Researcher: What surface does this minibinder cover?

Modeller: It lies across a largely helical face of large ribosomal subunit protein uL22 from Syntrophobacter fumaroxidans, where exposed hydrophobic side chains and a proline-containing loop are bordered by lysines. Every structure and outcome here reflects a computed view of the interface, with no laboratory measurement behind it.

Researcher: The target sequence is: MEVRAVSKFLRVSPHKARLVADLVRGKKVSDALTILKFTPKKSGRFINKTLRSAVANAENTKSMDVETLFVKSIFVDKGPQLKRWRPRAMGRATKILKGSSHITIILAEK

The starting binder, 92 residues long, is: SARRALDLTKEVLHFLMRSIRIYQAEGDSLDEDDREEFEDTKERFKLGLQEAQRLRRWMLKNAGKLPPEERVNEQDEEDIAEFEALQRELEQ

Modelled complex:
Amino acid sequence: MEVRAVSKFLRVSPHKARLVADLVRGKKVSDALTILKFTPKKSGRFINKTLRSAVANAENTKSMDVETLFVKSIFVDKGPQLKRWRPRAMGRATKILKGSSHITIILAEK
Amino acid sequence: SARRALDLTKEVLHFLMRSIRIYQAEGDSLDEDDREEFEDTKERFKLGLQEAQRLRRWMLKNAGKLPPEERVNEQDEEDIAEFEALQRELEQ
Repeated sequence: MEVRAVSKFLRVSPHKARLVADLVRGKKVSDALTILKFTPKKSGRFINKTLRSAVANAENTKSMDVETLFVKSIFVDKGPQLKRWRPRAMGRATKILKGSSHITIILAEK
Repeated sequence: SARRALDLTKEVLHFLMRSIRIYQAEGDSLDEDDREEFEDTKERFKLGLQEAQRLRRWMLKNAGKLPPEERVNEQDEEDIAEFEALQRELEQ
């Protein structure tokens, strides 16, 4: 029995998000939450939010034991690039492309 | 268990160390978002190191109560020394 959560259009690059995702893949939910306490706030926040959503989905599935849940799968898809303008001297602006990500977390009972 | 907690903390510290080295290599070319994440990463490394040091102290104090495999070992000491060296470098 599995539950999943997806967070789309997150303002974090897929590369950075994947680094954090690798840390929590295969971990018990309790261990994953502990790991996320020590990850950088921006990168860890989105995975933490998605993980908590997946746990909430499991809690709404009355037959699941939340204490036995582990991160069966976590993956990061590339989202659209977001255009930003950086102010420069003399009233000019430089166009900057910022990456975005979609994060999927699947929890299962062990 | 303190053994499991220390192992998890060391895993995160190794990850943070790799991240810090990437930011250091980029230097002044970091944009503002990445610079903010670099400062936050350094803060998280400091907190994680404090936790590892706290766990080490507790495990040493309680060694008689722990099975040999759960006690502080040579690899733990080497890893923590490496983490401490990076922290000193960052504080200069």

Taking the best design so far as the parent, how does R4L/R44I compare?

Modeller: It is disfavored by the calculation. In the parent, Arg4 on the binder's first helix forms a salt bridge with target Asp31, while Arg44 on its second helix hydrogen-bonds to the backbone of target Lys37. Neither replacement can make those polar interactions. The mutant cannot be placed reliably, and the two effects cannot be separated.

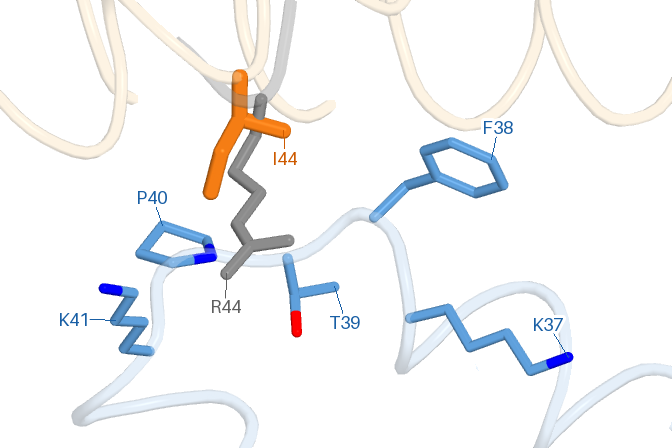
R44I is shown with the old side chain in gray, the new one in orange and target residues Lys37 through Lys41 in blue. The close-ups each come from a single predicted structure, whose polar contacts are dashed; the description keeps to bonds found in a majority of the models.

Researcher: What about L47Q, on the second helix?

Modeller: Predicted affinity is essentially unchanged, so the parent stays. Binder Leu47 only grazes target Phe38, and glutamine rests against that ring without evident benefit.

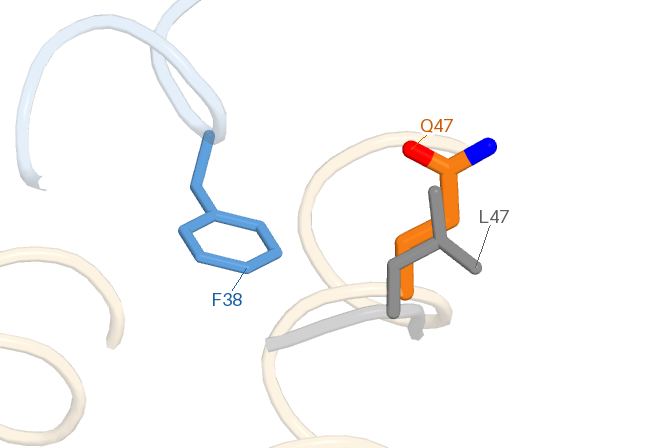
L47Q is shown beside target Phe38.

Researcher: And E11R, on the first helix?

Modeller: That is expected to reduce affinity. Binder Glu11 lies against target Leu23 and pairs with Lys27. The mutant has no dependable pose, but reversing the charge plausibly turns attraction to the lysine into repulsion.

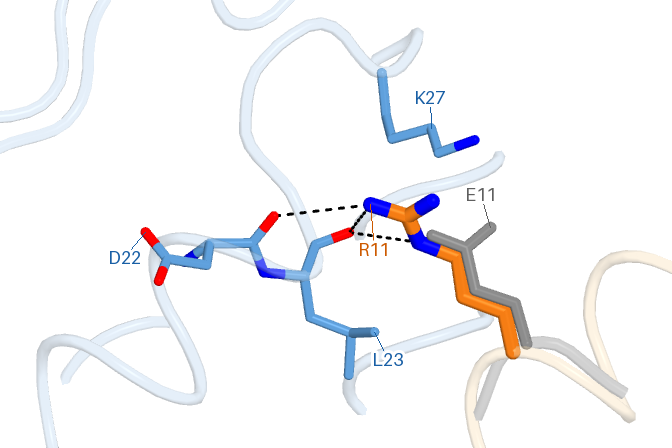
E11R appears with target Asp22, Leu23 and Lys27.

Researcher: How does Y23F/D40N fare?

Modeller: The calculation strongly disfavors it. Binder Tyr23 brushes target Lys16, while binder Asp40 sits against target Pro40 and Lys41, hydrogen-bonding to the latter's backbone. The mutant loses a hydroxyl and a negative charge together, and its placement is uncertain, so neither loss can be singled out.

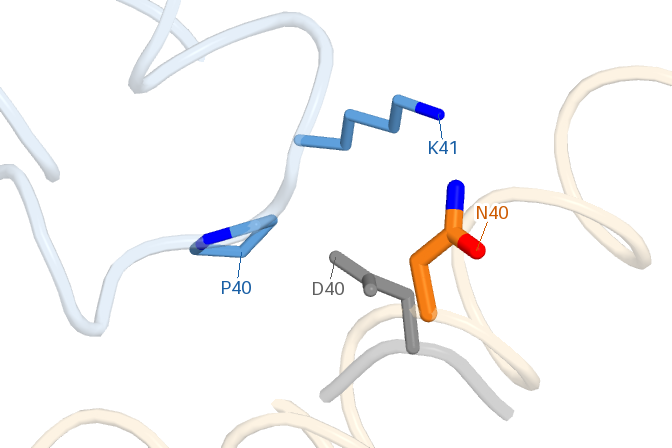
D40N is drawn next to target Pro40 and Lys41.

Researcher: What does D40W do?

Modeller: It is expected to reduce affinity. Tryptophan spreads over target residues Phe38 through Lys41, but the backbone hydrogen bond disappears. Binder Leu16 also loses target Pro40, and binder Arg44 loses target Thr39, suggesting that the bulky ring disturbs its neighbors.

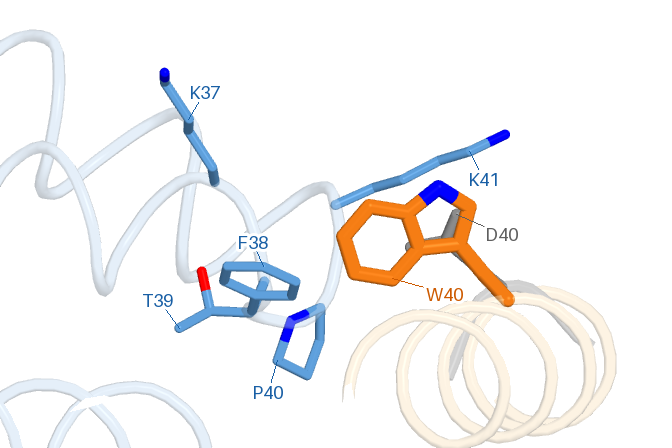
D40W is shown with target residues Lys37 through Lys41.

Researcher: And L8K, back on the first helix?

Modeller: A large reduction in affinity is expected. Binder Leu8 nestles against target Lys27, Asp31 and Ile35. No reliable arrangement emerges with lysine, whose charge probably sits badly beside Ile35 and Lys27 despite the nearby aspartate.

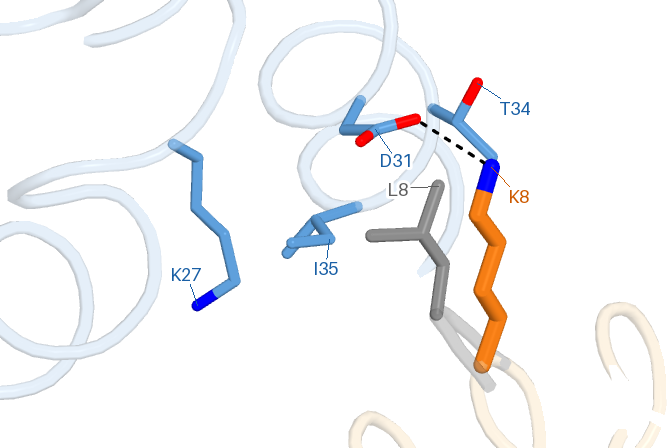
L8K appears among target Lys27, Asp31, Thr34 and Ile35.

Researcher: What happens with R44Y?

Modeller: This mutant is disfavored. Tyrosine lies along target Phe38, Thr39 and Pro40 but lacks arginine's hydrogen bond to the Lys37 backbone. Binder Asp40 also loses its packing and hydrogen bond with target Lys41, so a rigid ring may fit this loop poorly.

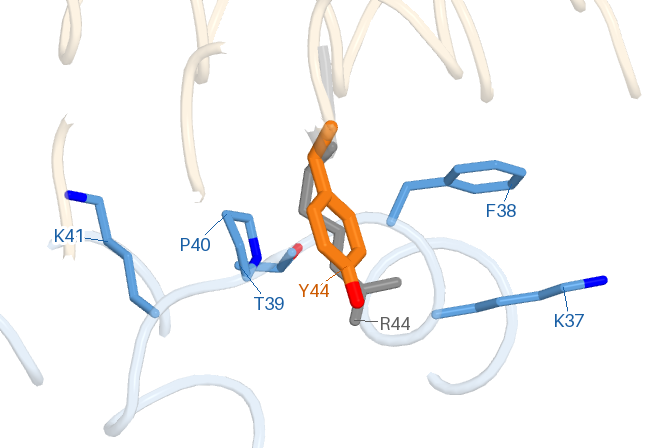
R44Y is drawn alongside target residues Lys37 through Lys41.

Researcher: How about D34L, early in the second helix?

Modeller: The calculation disfavors it. Binder Asp34 forms a salt bridge with target Lys16, which leucine hardly reaches. Losing that charge pair is the likely cost.

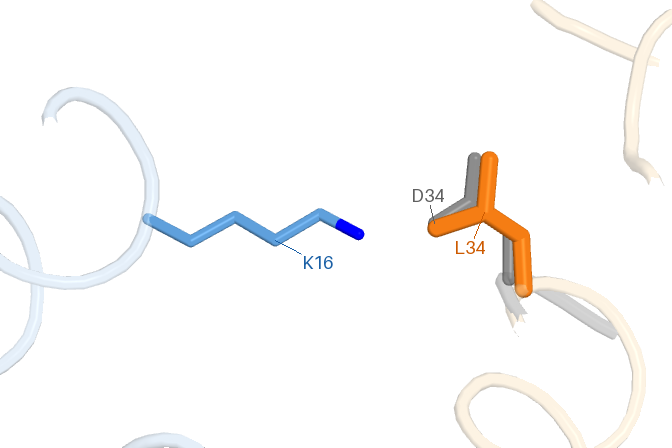
D34L is shown near target Lys16.

Researcher: And E32D, close by?

Modeller: The calculation is indifferent, and the parent is kept. Both side chains are acidic, and in this comparison each only skims target Arg86.

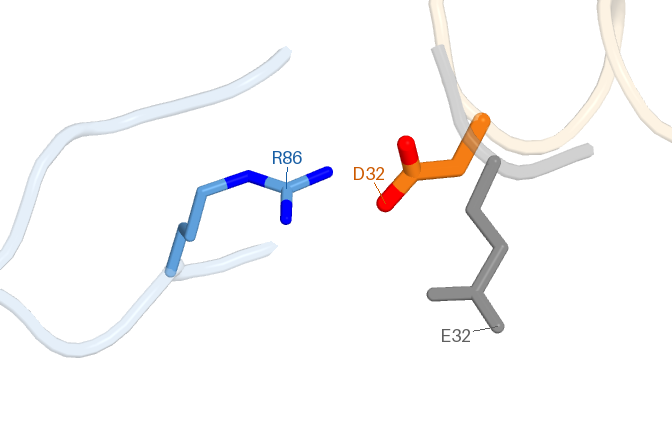
E32D appears with target Arg86.

Researcher: What is predicted for D40Q?

Modeller: Affinity is expected to drop. The mutant has no trustworthy pose to compare with aspartate's fit against target Pro40 and Lys41. Asparagine, tryptophan and glutamine all remove the negative charge, which may matter beside this lysine-rich stretch.

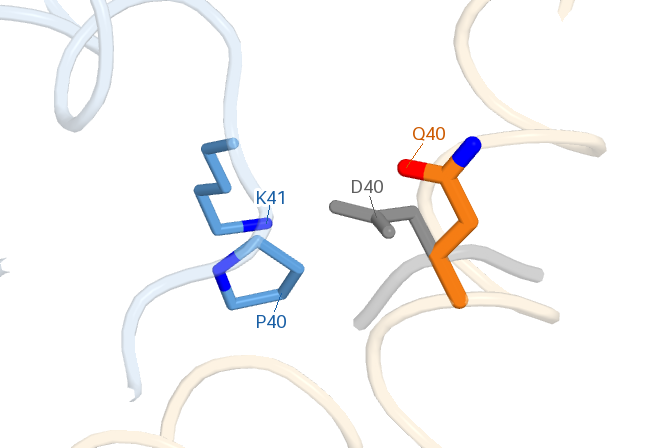
D40Q is shown beside target Pro40 and Lys41.

Researcher: How does L16R, on the first helix, compare?

Modeller: It is heavily disfavored. Binder Leu16 rests on target Pro40, and with arginine the complex cannot be modelled confidently. A long, charged side chain may be hard to accommodate against that loop.

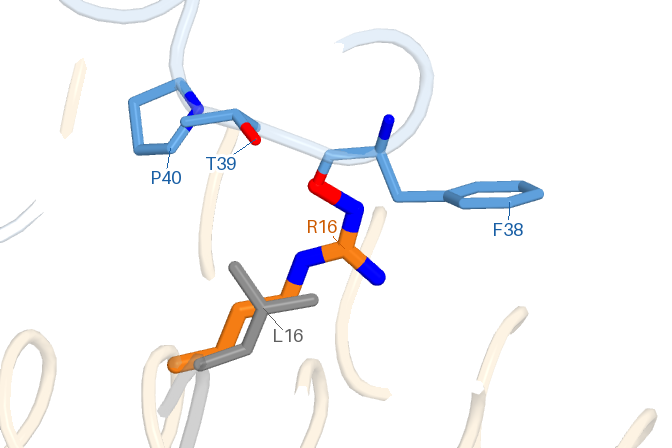
L16R is drawn with target Phe38, Thr39 and Pro40.

Researcher: What about L8Y?

Modeller: That is expected to reduce affinity sharply. The mutant's placement is unresolved, but tyrosine may be too bulky and polar for the space leucine fills beside target Lys27, Asp31 and Ile35.

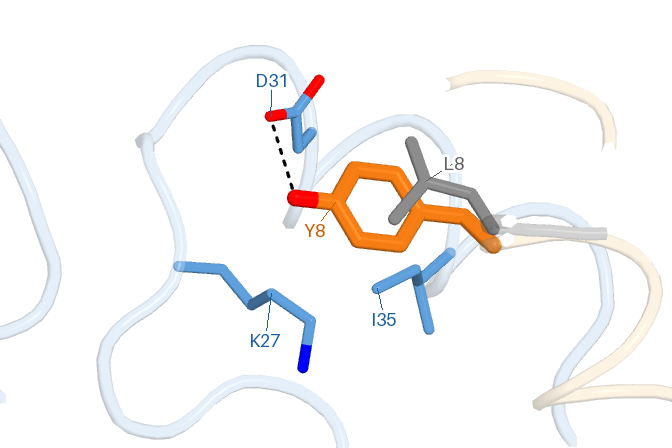
L8Y appears beside target Lys27, Asp31 and Ile35.

Researcher: And L8F?

Modeller: It is disfavored too, though less severely. Phenylalanine keeps target Ile35 and reaches Phe38 but leaves Lys27 and Asp31. Binder Val12 loses target Ile35, and binder Arg44 loses target Phe38. Farther away, binder Tyr23 and Glu26 engage target Lys16, while binder Arg35 approaches the like-charged target Arg86. The ring seems to shift the whole fit.

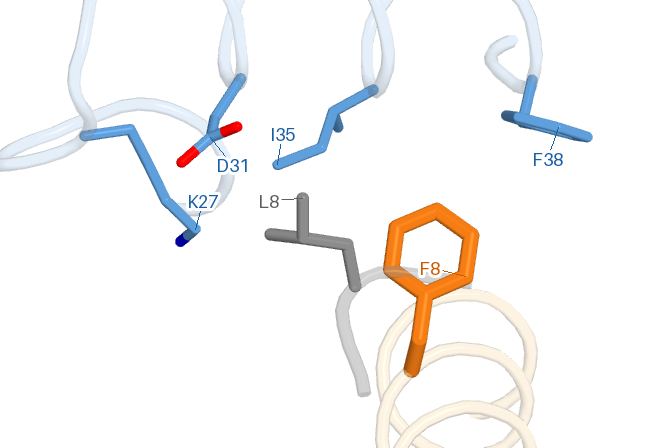
L8F is shown with target Lys27, Asp31, Ile35 and Phe38.

Researcher: How does L16N/R44M fare?

Modeller: It is strongly favored by the calculation and becomes the parent. Binder Asn16 trades leucine's contact with target Pro40 for a hydrogen bond to the Phe38 backbone. Binder Met44 stays against target Phe38 and Thr39, giving up the Lys37 hydrogen bond but removing a positive charge near Lys41. Binder Leu8 also gains target Thr34. The new hydrogen bond and reduced repulsion could both help, but neither mutation is seen alone.

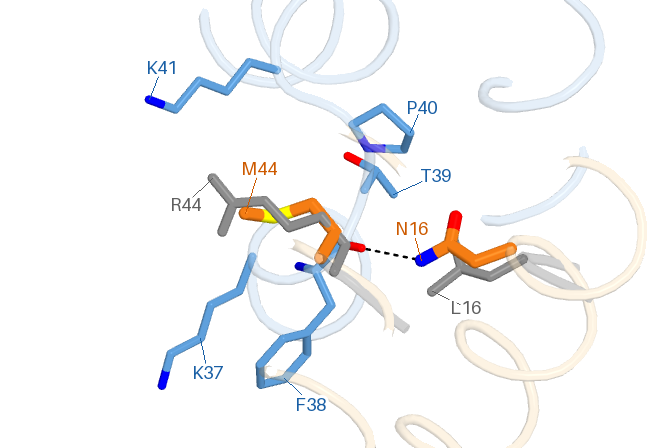
L16N/R44M is drawn with target residues Lys37 through Lys41.

Researcher: On that parent, what does V12L/L47S do?

Modeller: Affinity is expected to fall steeply. Binder Val12 fits against target Ile35 and Phe38, and binder Leu47 now also leans on Phe38. Leucine might crowd the first site while serine leaves the second underfilled, though no reliable structure is available to tell.

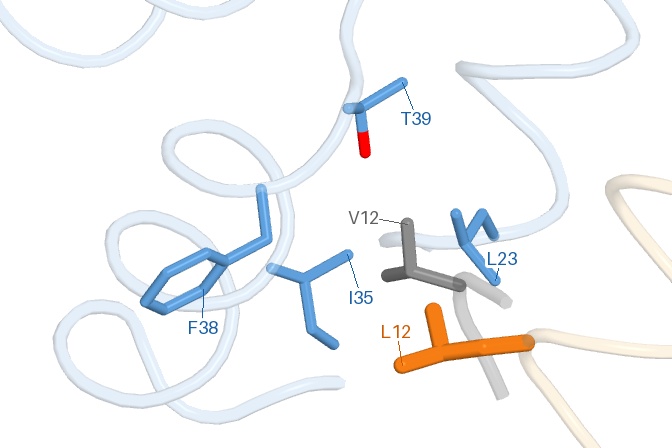
V12L appears among target Leu23, Ile35, Phe38 and Thr39.

Researcher: What about E37D, on the second helix?

Modeller: The calculation favors it, and it is carried forward. Binder Glu37 hydrogen-bonds to target Ser43, whereas the shorter aspartate merely grazes Pro40. These contacts do not explain the gain.

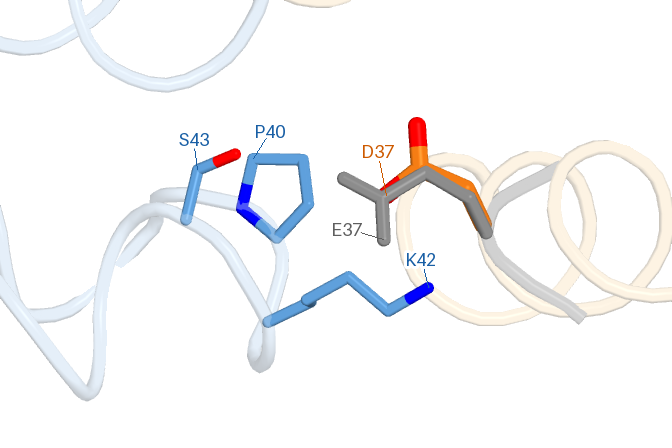
E37D is shown near target Pro40, Lys42 and Ser43.

Researcher: And S19R, on the first helix?

Modeller: It is expected to enhance affinity, so it joins the parent. Binder Ser19 has no consistent partner, but arginine reaches target Leu19, perhaps using the hydrocarbon part of its side chain. Binder Asp33 also gains packing against target Lys98, as does binder Asp40 against target Pro40.

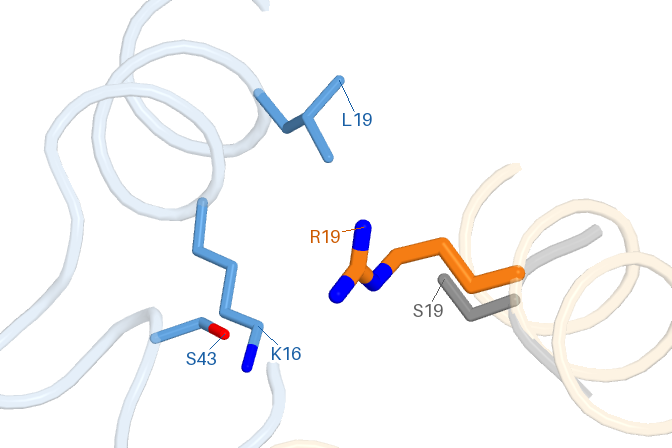
S19R is drawn with target Lys16, Leu19 and Ser43.

Researcher: How does E26A/T41M compare?

Modeller: It is disfavored, and the parent stays. Binder position 26 has no lasting target contact with either side chain, and binder Met41 rests on target Pro40 as threonine does. The contacts leave the loss unexplained.

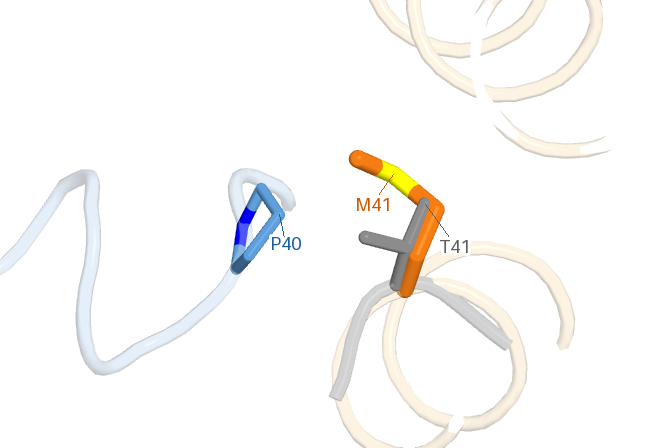
T41M appears beside target Pro40.

Researcher: Which design ranks best overall?

Modeller: The one carrying L16N/S19R/E37D/R44M, which is strongly favored over the start and has a confidently predicted interface. Its sequence is: SARRALDLTKEVLHFNMRRIRIYQAEGDSLDEDDREDFEDTKEMFKLGLQEAQRLRRWMLKNAGKLPPEERVNEQDEEDIAEFEALQRELEQ

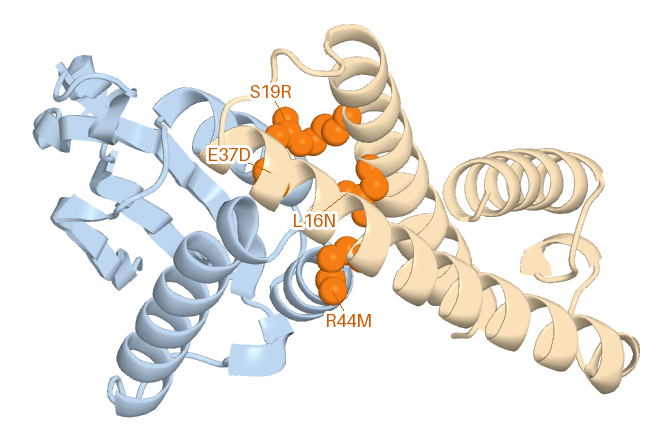
The whole final complex is shown with the target in pale blue, the binder in pale orange and the side chains of L16N/S19R/E37D/R44M as orange spheres.

Researcher: What does this target want from a binder?

Modeller: The predictions favor a closely fitted hydrophobic center. On the binder's first helix, Leu8 and Val12 cover target Ile35, while binder Phe15 covers target Leu19 and Leu23. On the second, Met44 and Leu47 meet target Phe38, and binder Thr41 meets target Pro40. They also favor asparagine at binder position 16, bonding to the target backbone, in combination with that uncharged methionine, plus a long arginine at 19 and aspartates at 37 and 40.

Around the center, they favor complementary charges: binder Glu11 with target Lys27, and binder Asp34 with target Lys16. The final model also pairs binder Arg4, Glu32, Asp33 and Glu36 with target Asp31, Arg86, Lys98 and Lys42, respectively. They argue against positive charge at binder positions 8, 11 and 16, aromatic rings at 8, 40 and 44, and removing the acid at 34 or 40.